Interviewer: What is the target?

Designer: ExbD, a biopolymer transporter protein from Gammaproteobacteria. The site combines a helical face with neighbouring strands and loops.

Interviewer: The binder is an antibody Fv, with each chain numbered sequentially.

The target sequence is: PATPQPRPEKPIFLSVKTDKSLYLGEEKVAREQIGQVLDARTKGKKDTTIFFQADKGVDYGDLMDVMNTLRGAGYLKVGLVGLETVGKK

The starting design is: VH: EVKLVESGGGLVKPGGSLKLSCAASGFTFSDYWMSWVRQTPEKRLEWVATIGKDGKRQYSLDSVKGRFTFFRDNARNTLYLQMSSLRSEDTAMYFCSRLEPFIPGAYWGQGTLVTVSS VL: DVLMTQTPLSLPVGLGDQASISCRSSQSLSDTISKLFFEWYLQKPGQSPKLLIYKASNRASGVPDRFSGSGSGTDFTLKISRVEAEDLGVYYCFQVYNYRFTFGGGTKLEIK

Predicted starting complex, target first:
């Protein structure tokens, strides 16, 4: 991978923005292309942890859609960034 | 304070109809997905339906499809469950619940009792 | 469909005892995703169910630290290190898969 692209040992972040757009790192991706892009970045290593970030406007449906997409692509290890505060009520 | 109040339960004969309401307050109702969950006399909890913020996306228990209609009125902060073709197995305490993104059943109402008996 | 099997169905304990409740799902999701949407609820007599544990191991607000959750994949456990009278009631495990909710059959915690 070229600099400044993440190397395999660096975290891969999947972000959902307020407007529902999806980013892998700083690259905007269509949801249907997430698996293809992840396969390229991980060289097919499906046990790679994908770190998920979401803006405050993300709801239950957005979350479930993204999680189902990752599961369908075979990426089952997901780290949740900043989501500890969601459970503190 | 988040508050969910179910109403409209009662005694009804098999084949009958009943409309349940869930009045919501203390939060912006239109920002949240909502669910119906029921508890049978045997104390089993059973999910009935989940409905998206604008009412268009819906998911439900297979056994109620075609008999129960789920809708919401965001202007009145109220969730509805229209039941028809009721069966004895629909007897239950019906709860509504507000869904959080990462805590799907965080808030529950107190329930309204539906009894289907001849 | 995902089936959640809870054991035991009834759990008599003495006050101050440790209690352990198991929940097994019929379908393995991911380790992480299964935890993300796995919860434990307590229903005290005359009340609606209340959240105890979310994301398999995180205590909800106000839940004492004597409650702990663990597990992943298909096998999840709730432990109470020292049972108190206020802990009595029926415990339910819960999981979401593909927008659908599945509850365990319940475990009644009671004084022997």
């Amino acid at each position: 991978p070229a600099t400044p692209q993440p190397r395999p040992e660096k975290p891969i972040f999947l972000s959902v923005k307020t407007d529902k757009s999806l980013y892998l790192g700083e690259e905007k991706v269509a949801r249907e292309q997430i698996g293809q892009v992840l396969d390229a970045r991980t060289k097919g290593k499906k046990d790679t942890t994908i770190f998920f970030q979401a803006d405050k406007g993300v709801d239950y449906g957005d979350l479930m859609d993204v999680m189902n997409t990752l599961r369908g692509a075979g990426y089952l290890k997901v780290g949740l960034v900043g989501l500890e505060t969601v459970g503190k009520k | 304070e988040v508050k969910l109040v179910e109403s409209g339960g009662g005694l009804v004969k098999p084949g009958g109809s009943l409309k349940l309401s869930c009045a919501a307050s203390g939060f912006t109702f239109s920002d949240y997905w909502m669910s119906w969950v029921r508890q049978t006399p045997e104390k089993r909890l059973e999910w009935v339906a989940t409905i998206g913020k604008d009412g268009k996306r819906q998911y439900s228990l297979d056994s109620v499809k075609g008999r129960f209609t789920f809708f919401r009125d965001n202007a009145r902060n109220t969730l509805y469950l229209q039941m028809s073709s009721l069966r004895s197995e629909d007897t239950a305490m019906y709860f509504c619940s507000r869904l959080e993104p990462f805590i799907p059943g965080a808030y529950w109402g107190q329930g309204t009792l539906v009894t289907v008996s001849s | 469909d995902v089936l959640m099997t809870q054991t035991p169905l009834s759990l008599p304990v003495g006050l101050g005892d440790q209690a352990s409740i198991s929940c097994r799902s019929s379908q393995s999701l991911s380790d992480t995703i299964s935890k993300l949407f796995f919860e434990w609820y307590l229903q005290k007599p005359g009340q609606s169910p209340k959240l105890l544990i979310y994301k398999a191991s995180n205590r909800a607000s106000g839940v004492p630290d004597r409650f702990s959750g663990s597990g992943s994949g298909t096998d999840f456990t709730l432990k109470i290190s020292r049972v108190e009278a206020e802990d009595l009631g029926v415990y339910y495990c819960f999981q979401v898969y593909n927008y659908r909710f599945t509850f365990g059959g319940g475990t009644k915690l009671e004084i022997k």

What kind of evidence is there?

Designer: All structures and effects on binding are computed, not measured. Each variant is compared with the parent sequence, the best design up to that point.

Interviewer: What happens with heavy-chain L99Q and light-chain Y99L?

Designer: The leucine rests against target Tyr60, while the tyrosine contacts target Met64 and hydrogen-bonds to Asp65. Predicted affinity is far lower. No reliable binding pose emerges, so neither substitution can be singled out.

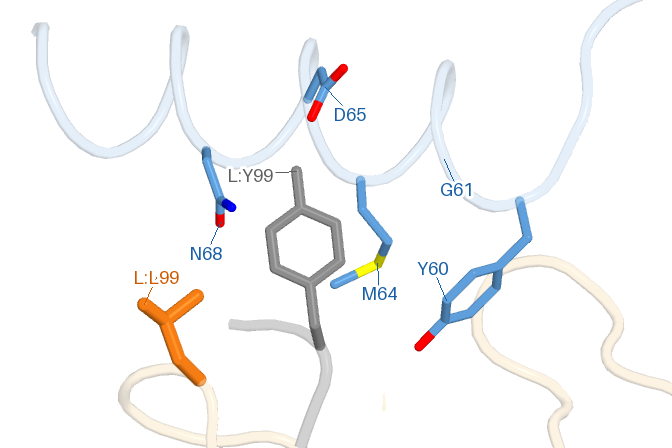
Light-chain Y99L, laid onto the parent's pose, near target Met64 and Asp65, with the old side chain gray, the new one orange and target residues blue. Here and below, any dashes link polar atoms that lie close in one sampled model; the text goes by what most predictions agree on, which may be fewer bonds.

Interviewer: And heavy-chain P101A with light-chain T32S?

Designer: The proline touches target Asp59; the threonine contacts target Val78 and hydrogen-bonds to its backbone. The pair is predicted to be neutral. Alanine still reaches Asp59 and serine keeps the bond, suggesting the threonine's methyl group adds little.

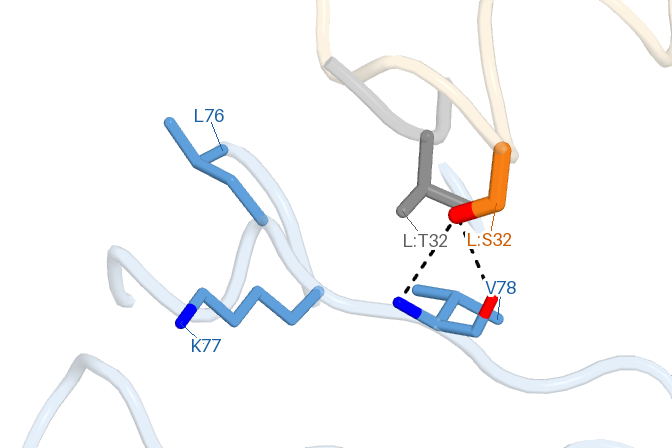
Light-chain T32S beside target Leu76, Lys77 and Val78.

Interviewer: What about heavy-chain R98Q and light-chain I33L?

Designer: The arginine has no consistent target contact, and the isoleucine grazes target Met67, Arg71, Leu76 and Val78. The modelled interface deteriorates sharply, leaving no dependable pose. Such light contacts don't explain this; either residue might support a loop's shape.

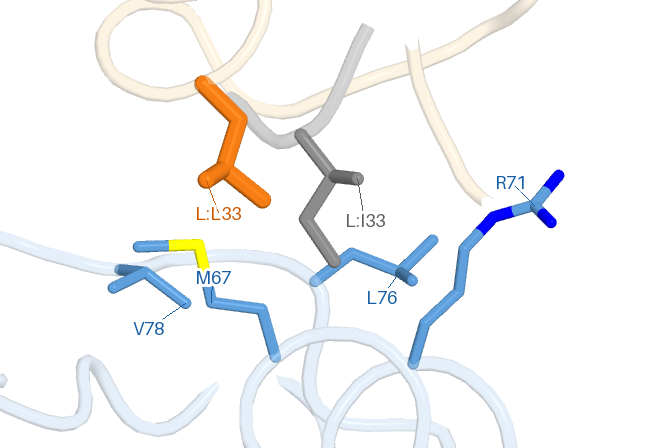
Light-chain I33L among target Met67, Arg71, Leu76 and Val78.

Interviewer: How do heavy-chain W33L and Y107R fare?

Designer: The tryptophan lies across target Asp59, Tyr60 and Gly61, hydrogen-bonding to Asp59, while the tyrosine only brushes target Lys89. This variant is expected to be a much weaker binder. Its placement is uncertain, but leucine lacks both the broad ring and its hydrogen-bond donor.

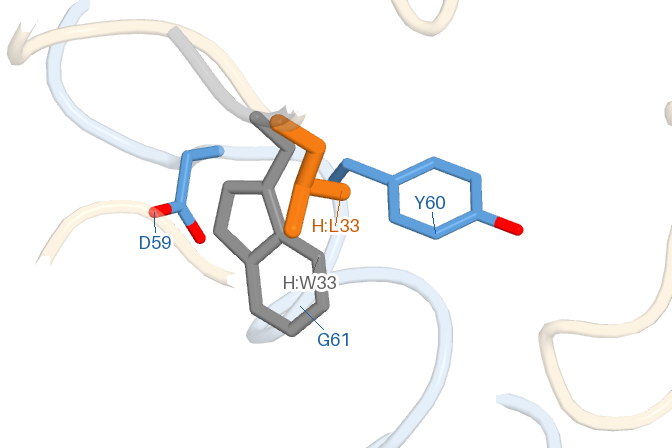
Heavy-chain W33L, laid onto the parent's pose, with target Asp59, Tyr60 and Gly61.

Interviewer: And heavy-chain R57L with F102I?

Designer: The arginine forms a salt bridge with target Asp65, and the phenylalanine nestles against target Phe52, Leu63 and Leu83. The pair is predicted to impair binding severely. No convincing pose remains; losing the charge, the ring or both could be responsible.

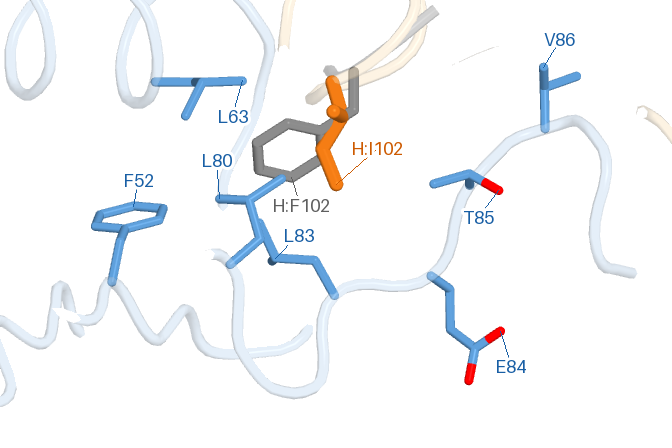
Heavy-chain F102I near target Phe52, Leu63 and Leu83.

Interviewer: What of heavy-chain R57H and light-chain T32W?

Designer: These replace the partners of target Asp65 and the Val78 backbone. Predicted affinity is lower. Histidine makes no lasting contact, and tryptophan spreads over target Met67, Lys77, Val78 and Leu80 without the hydrogen bond. Extra bulk apparently doesn't repay the lost polar interactions.

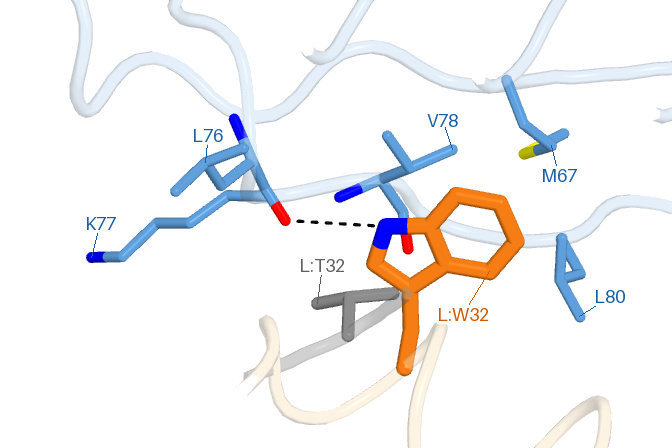
Light-chain T32W with target Met67, Lys77, Val78 and Leu80.

Interviewer: How about heavy-chain L99F and light-chain Y54H?

Designer: The leucine meets target Tyr60, and the framework tyrosine skims target Glu84 and Lys88. Predicted affinity is essentially unchanged. Phenylalanine keeps the Tyr60 contact, so another hydrophobic side chain seems acceptable. The histidine loses touch, and the pose shifts, separating heavy-chain Pro104 from Tyr60.

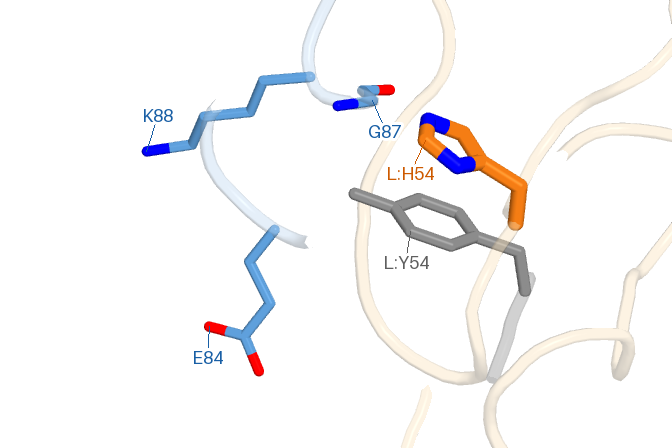
Light-chain Y54H near target Glu84, Gly87 and Lys88.

Interviewer: And heavy-chain W33Q with light-chain Y99R?

Designer: The tryptophan covers target Asp59 to Gly61, and the tyrosine engages target Met64 and Asp65. The pair is predicted to be strongly deleterious. The binder has no trustworthy pose, perhaps because flexible polar side chains replace both flat rings.

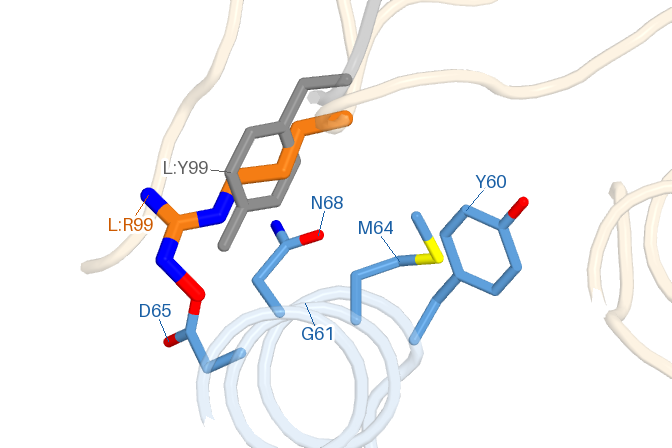
Light-chain Y99R near target Met64, Asp65 and Asn68.

Interviewer: What do heavy-chain P101A and P104T do?

Designer: These CDR-H3 prolines touch target Asp59 and Tyr60, respectively. The modelled interface improves, making this the parent sequence. Threonine keeps the Tyr60 contact and adds a hydrogen bond, alanine grazes target Leu63, and heavy-chain Phe102 gains target Met67. The hydroxyl may help, but P101A's earlier neutral pairing doesn't isolate either substitution.

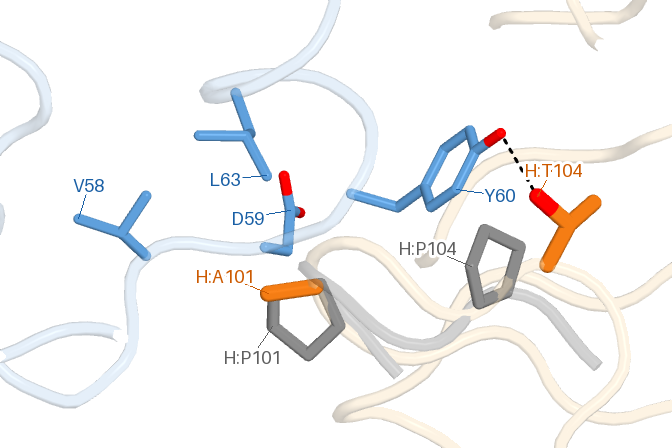
Heavy-chain P101A and P104T with target Asp59, Tyr60 and Leu63.

Interviewer: From there, what about heavy-chain R57N and T104I?

Designer: The arginine pairs with target Asp65, and the threonine bonds to target Tyr60. A weaker binder is expected. Asparagine loses contact, while isoleucine touches Tyr60 without bonding to it. Either lost polar interaction could account for this.

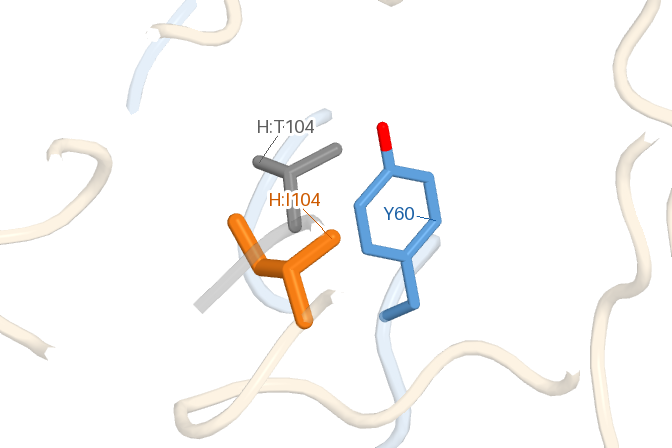
Heavy-chain T104I beside target Tyr60.

Interviewer: And light-chain L36I with Y99N?

Designer: The leucine contacts target Met67 and Leu80. The tyrosine rests on target Met64, bonding to Asp65 and now the Gly61 backbone. The modelled interface holds steady. Isoleucine keeps the leucine's partners, asparagine bonds to target Asn68, and heavy-chain Tyr59 moves onto Met64, possibly compensating for the missing ring.

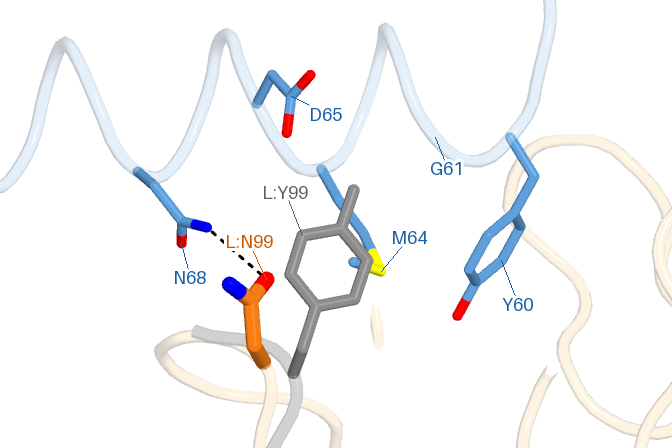
Light-chain Y99N near target Met64, Asp65 and Asn68.

Interviewer: What follows from light-chain F37E and Y99V?

Designer: The phenylalanine lies against target Met64 and Met67, and the tyrosine engages Gly61, Met64 and Asp65. Predicted affinity drops steeply. Glutamate forms a salt bridge with target Arg71, valine only brushes Asn68, and light-chain Val96 and Asn98 lose contacts. The new charge pair seems a poor exchange for covering the methionines.

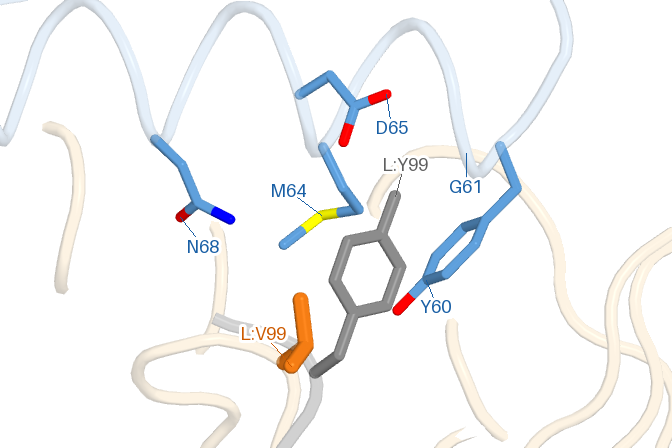
Light-chain Y99V near target Met64, Asp65 and Asn68.

Interviewer: How about heavy-chain F102E and light-chain D31T?

Designer: The phenylalanine now sits among target Leu63, Met67, Leu80 and Leu83; the aspartate has no stable partner. The pair is predicted to impair binding. Glutamate reaches only target Leu83 and Thr85, and threonine finds no partner. A carboxylate probably suits this hydrophobic patch poorly.

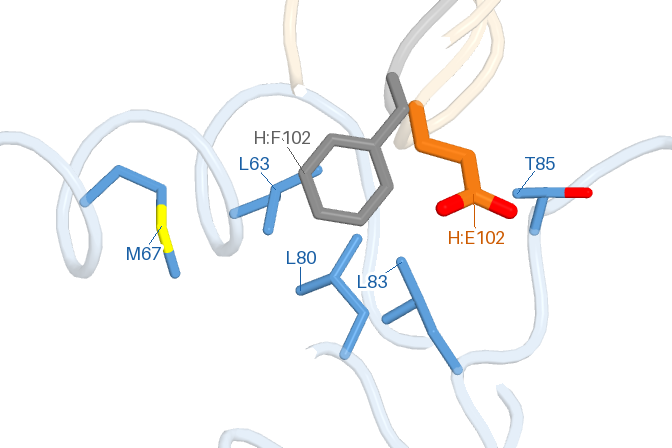
Heavy-chain F102E near target Leu63, Leu80, Leu83 and Thr85.

Interviewer: And heavy-chain K53H with light-chain K55Y?

Designer: The heavy-chain lysine forms a salt bridge with target Asp59 but lies near the like-charged Lys20. The light-chain lysine skims target Leu80 and Glu84. The predicted effect is neutral. Histidine hydrogen-bonds to Asp59, while tyrosine makes no regular contact. Relief from repulsion may offset the lost salt bridge.

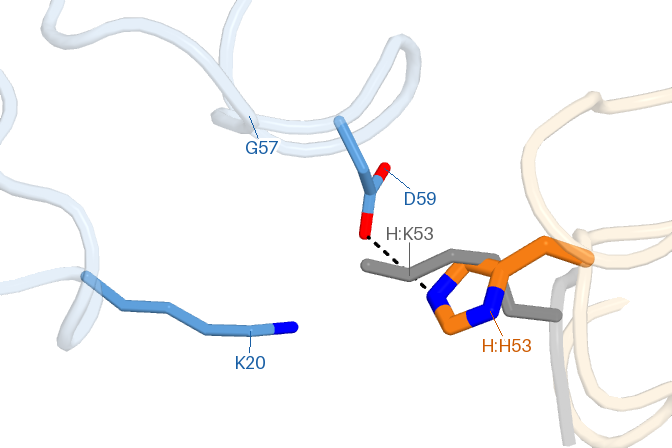
Heavy-chain K53H with target Lys20, Gly57 and Asp59.

Interviewer: What about heavy-chain F102Y and light-chain Y99H?

Designer: The phenylalanine occupies the patch around target Leu63, and the tyrosine engages Gly61, Met64 and Asp65. The modelled interface deteriorates. The new tyrosine contacts target Leu63, Leu83 and Val86 but loses Met67 and Leu80, perhaps because its hydroxyl resists burial. Histidine keeps Met64 and Asp65, trading the Gly61 bond for one to Tyr60.

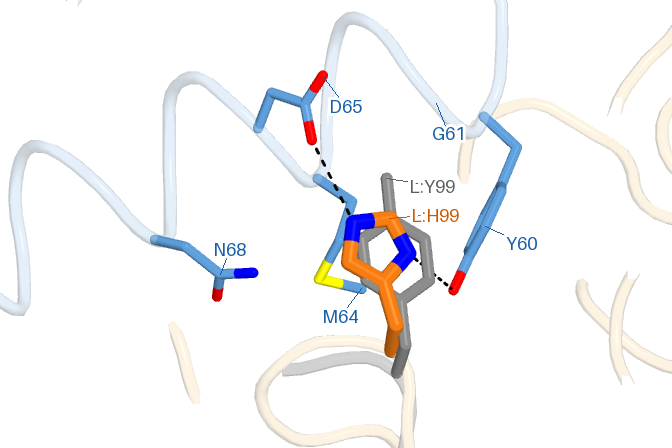
Light-chain Y99H with target Tyr60, Met64 and Asp65.

Interviewer: And light-chain T32L with Y99Q?

Designer: The threonine now hydrogen-bonds to the backbone of target Leu76, and the tyrosine to Gly61 and Asp65. A far weaker binder is expected. Leucine touches target Val78 and glutamine Met64, but neither keeps those bonds, which plausibly explains the decline.

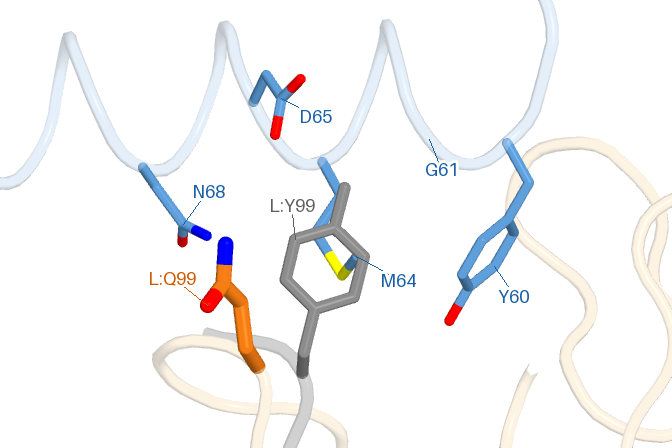
Light-chain Y99Q near target Gly61, Met64 and Asp65.

Interviewer: What happens with light-chain S30V and K35S?

Designer: Neither CDR-L1 residue holds a consistent target contact in the parent sequence. The pair is predicted to be beneficial and is carried forward. Valine just grazes target Leu76, and serine has no partner. However, light-chain Leu29 gains Arg71 and Leu76, and light-chain Asp31 forms a salt bridge with Arg71, suggesting the loop settles differently.

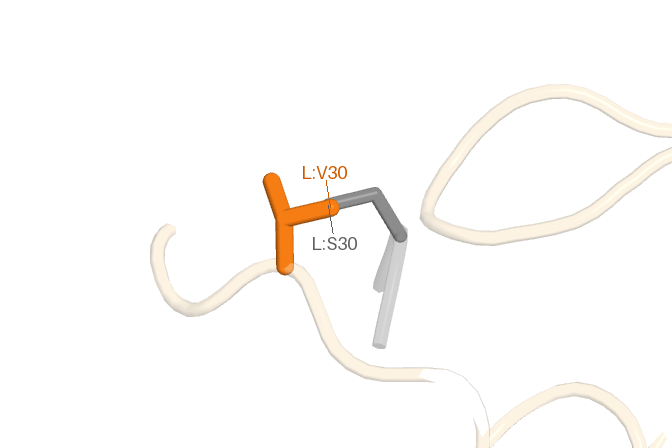
Light-chain S30V, with no target residue near enough to draw.

Interviewer: And heavy-chain W33Y with light-chain F37I?

Designer: The tryptophan spans target Asp59 to Gly61, and the phenylalanine contacts target Leu63, Met64 and Met67. Predicted affinity is much lower. Tyrosine preserves the tryptophan's contacts and adds a Gly61 backbone bond, but isoleucine retains only Met64, and light-chain Leu29 and Asp31 lose Arg71. That points toward F37I, though it isn't isolated.

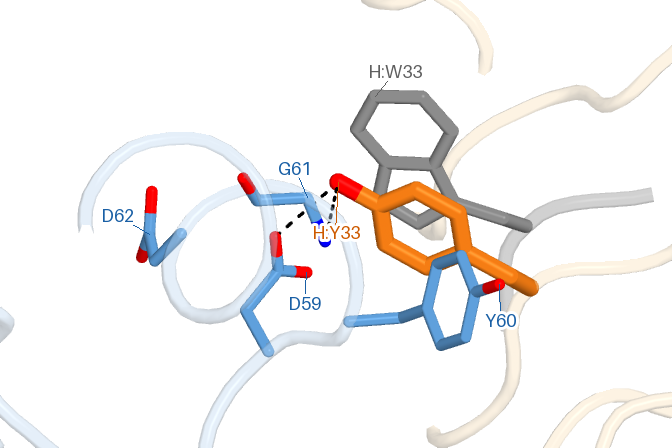
Heavy-chain W33Y with target Asp59, Tyr60, Gly61 and Asp62.

Interviewer: Which design is best overall?

Designer: The one combining heavy-chain P101A and P104T with light-chain S30V and K35S. Its predicted affinity is far above the starting design's, and its interface is confidently modelled. None of these residues is a firm contact there, even heavy-chain Thr104, so they may act through loop shape.

Its sequence is: VH: EVKLVESGGGLVKPGGSLKLSCAASGFTFSDYWMSWVRQTPEKRLEWVATIGKDGKRQYSLDSVKGRFTFFRDNARNTLYLQMSSLRSEDTAMYFCSRLEAFITGAYWGQGTLVTVSS VL: DVLMTQTPLSLPVGLGDQASISCRSSQSLVDTISSLFFEWYLQKPGQSPKLLIYKASNRASGVPDRFSGSGSGTDFTLKISRVEAEDLGVYYCFQVYNYRFTFGGGTKLEIK

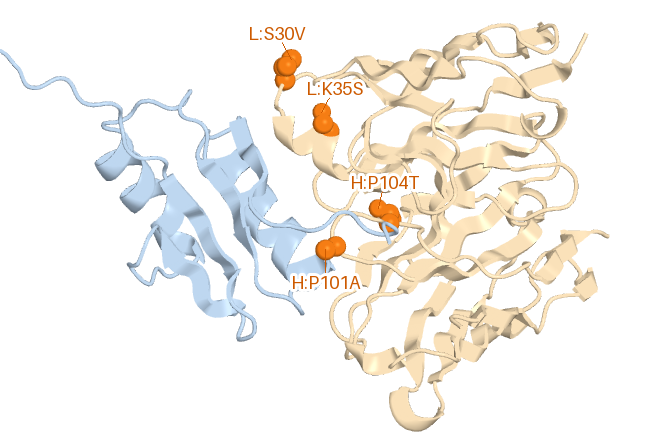
The final complex, with the target pale blue, the binder pale orange and the substituted side chains as orange spheres.

Interviewer: What does this target want from a binder?

Designer: The predictions favor nonpolar rings at heavy-chain Phe102 and light-chain Phe37, covering the target's Leu63, Met64, Met67 and Leu80. They favor heavy-chain Trp33 over target Asp59 to Gly61, and a hydrophobic residue at heavy-chain position 99 against Tyr60.

Around that core, they favor polar partners: heavy-chain Arg57 for target Asp65, lysine or histidine at heavy-chain position 53 for Asp59, light-chain Asp31 for Arg71, and a small hydroxyl-bearing residue at light-chain position 32 for the backbone around Leu76 and Val78. Light-chain position 99 suits tyrosine, with asparagine tolerated in one pairing.

They disfavor charge in the hydrophobic patch, shrinking the rings that cover it, and trading hydrogen bonds for bulk. Because every variant pairs substitutions, each single-position preference remains an inference.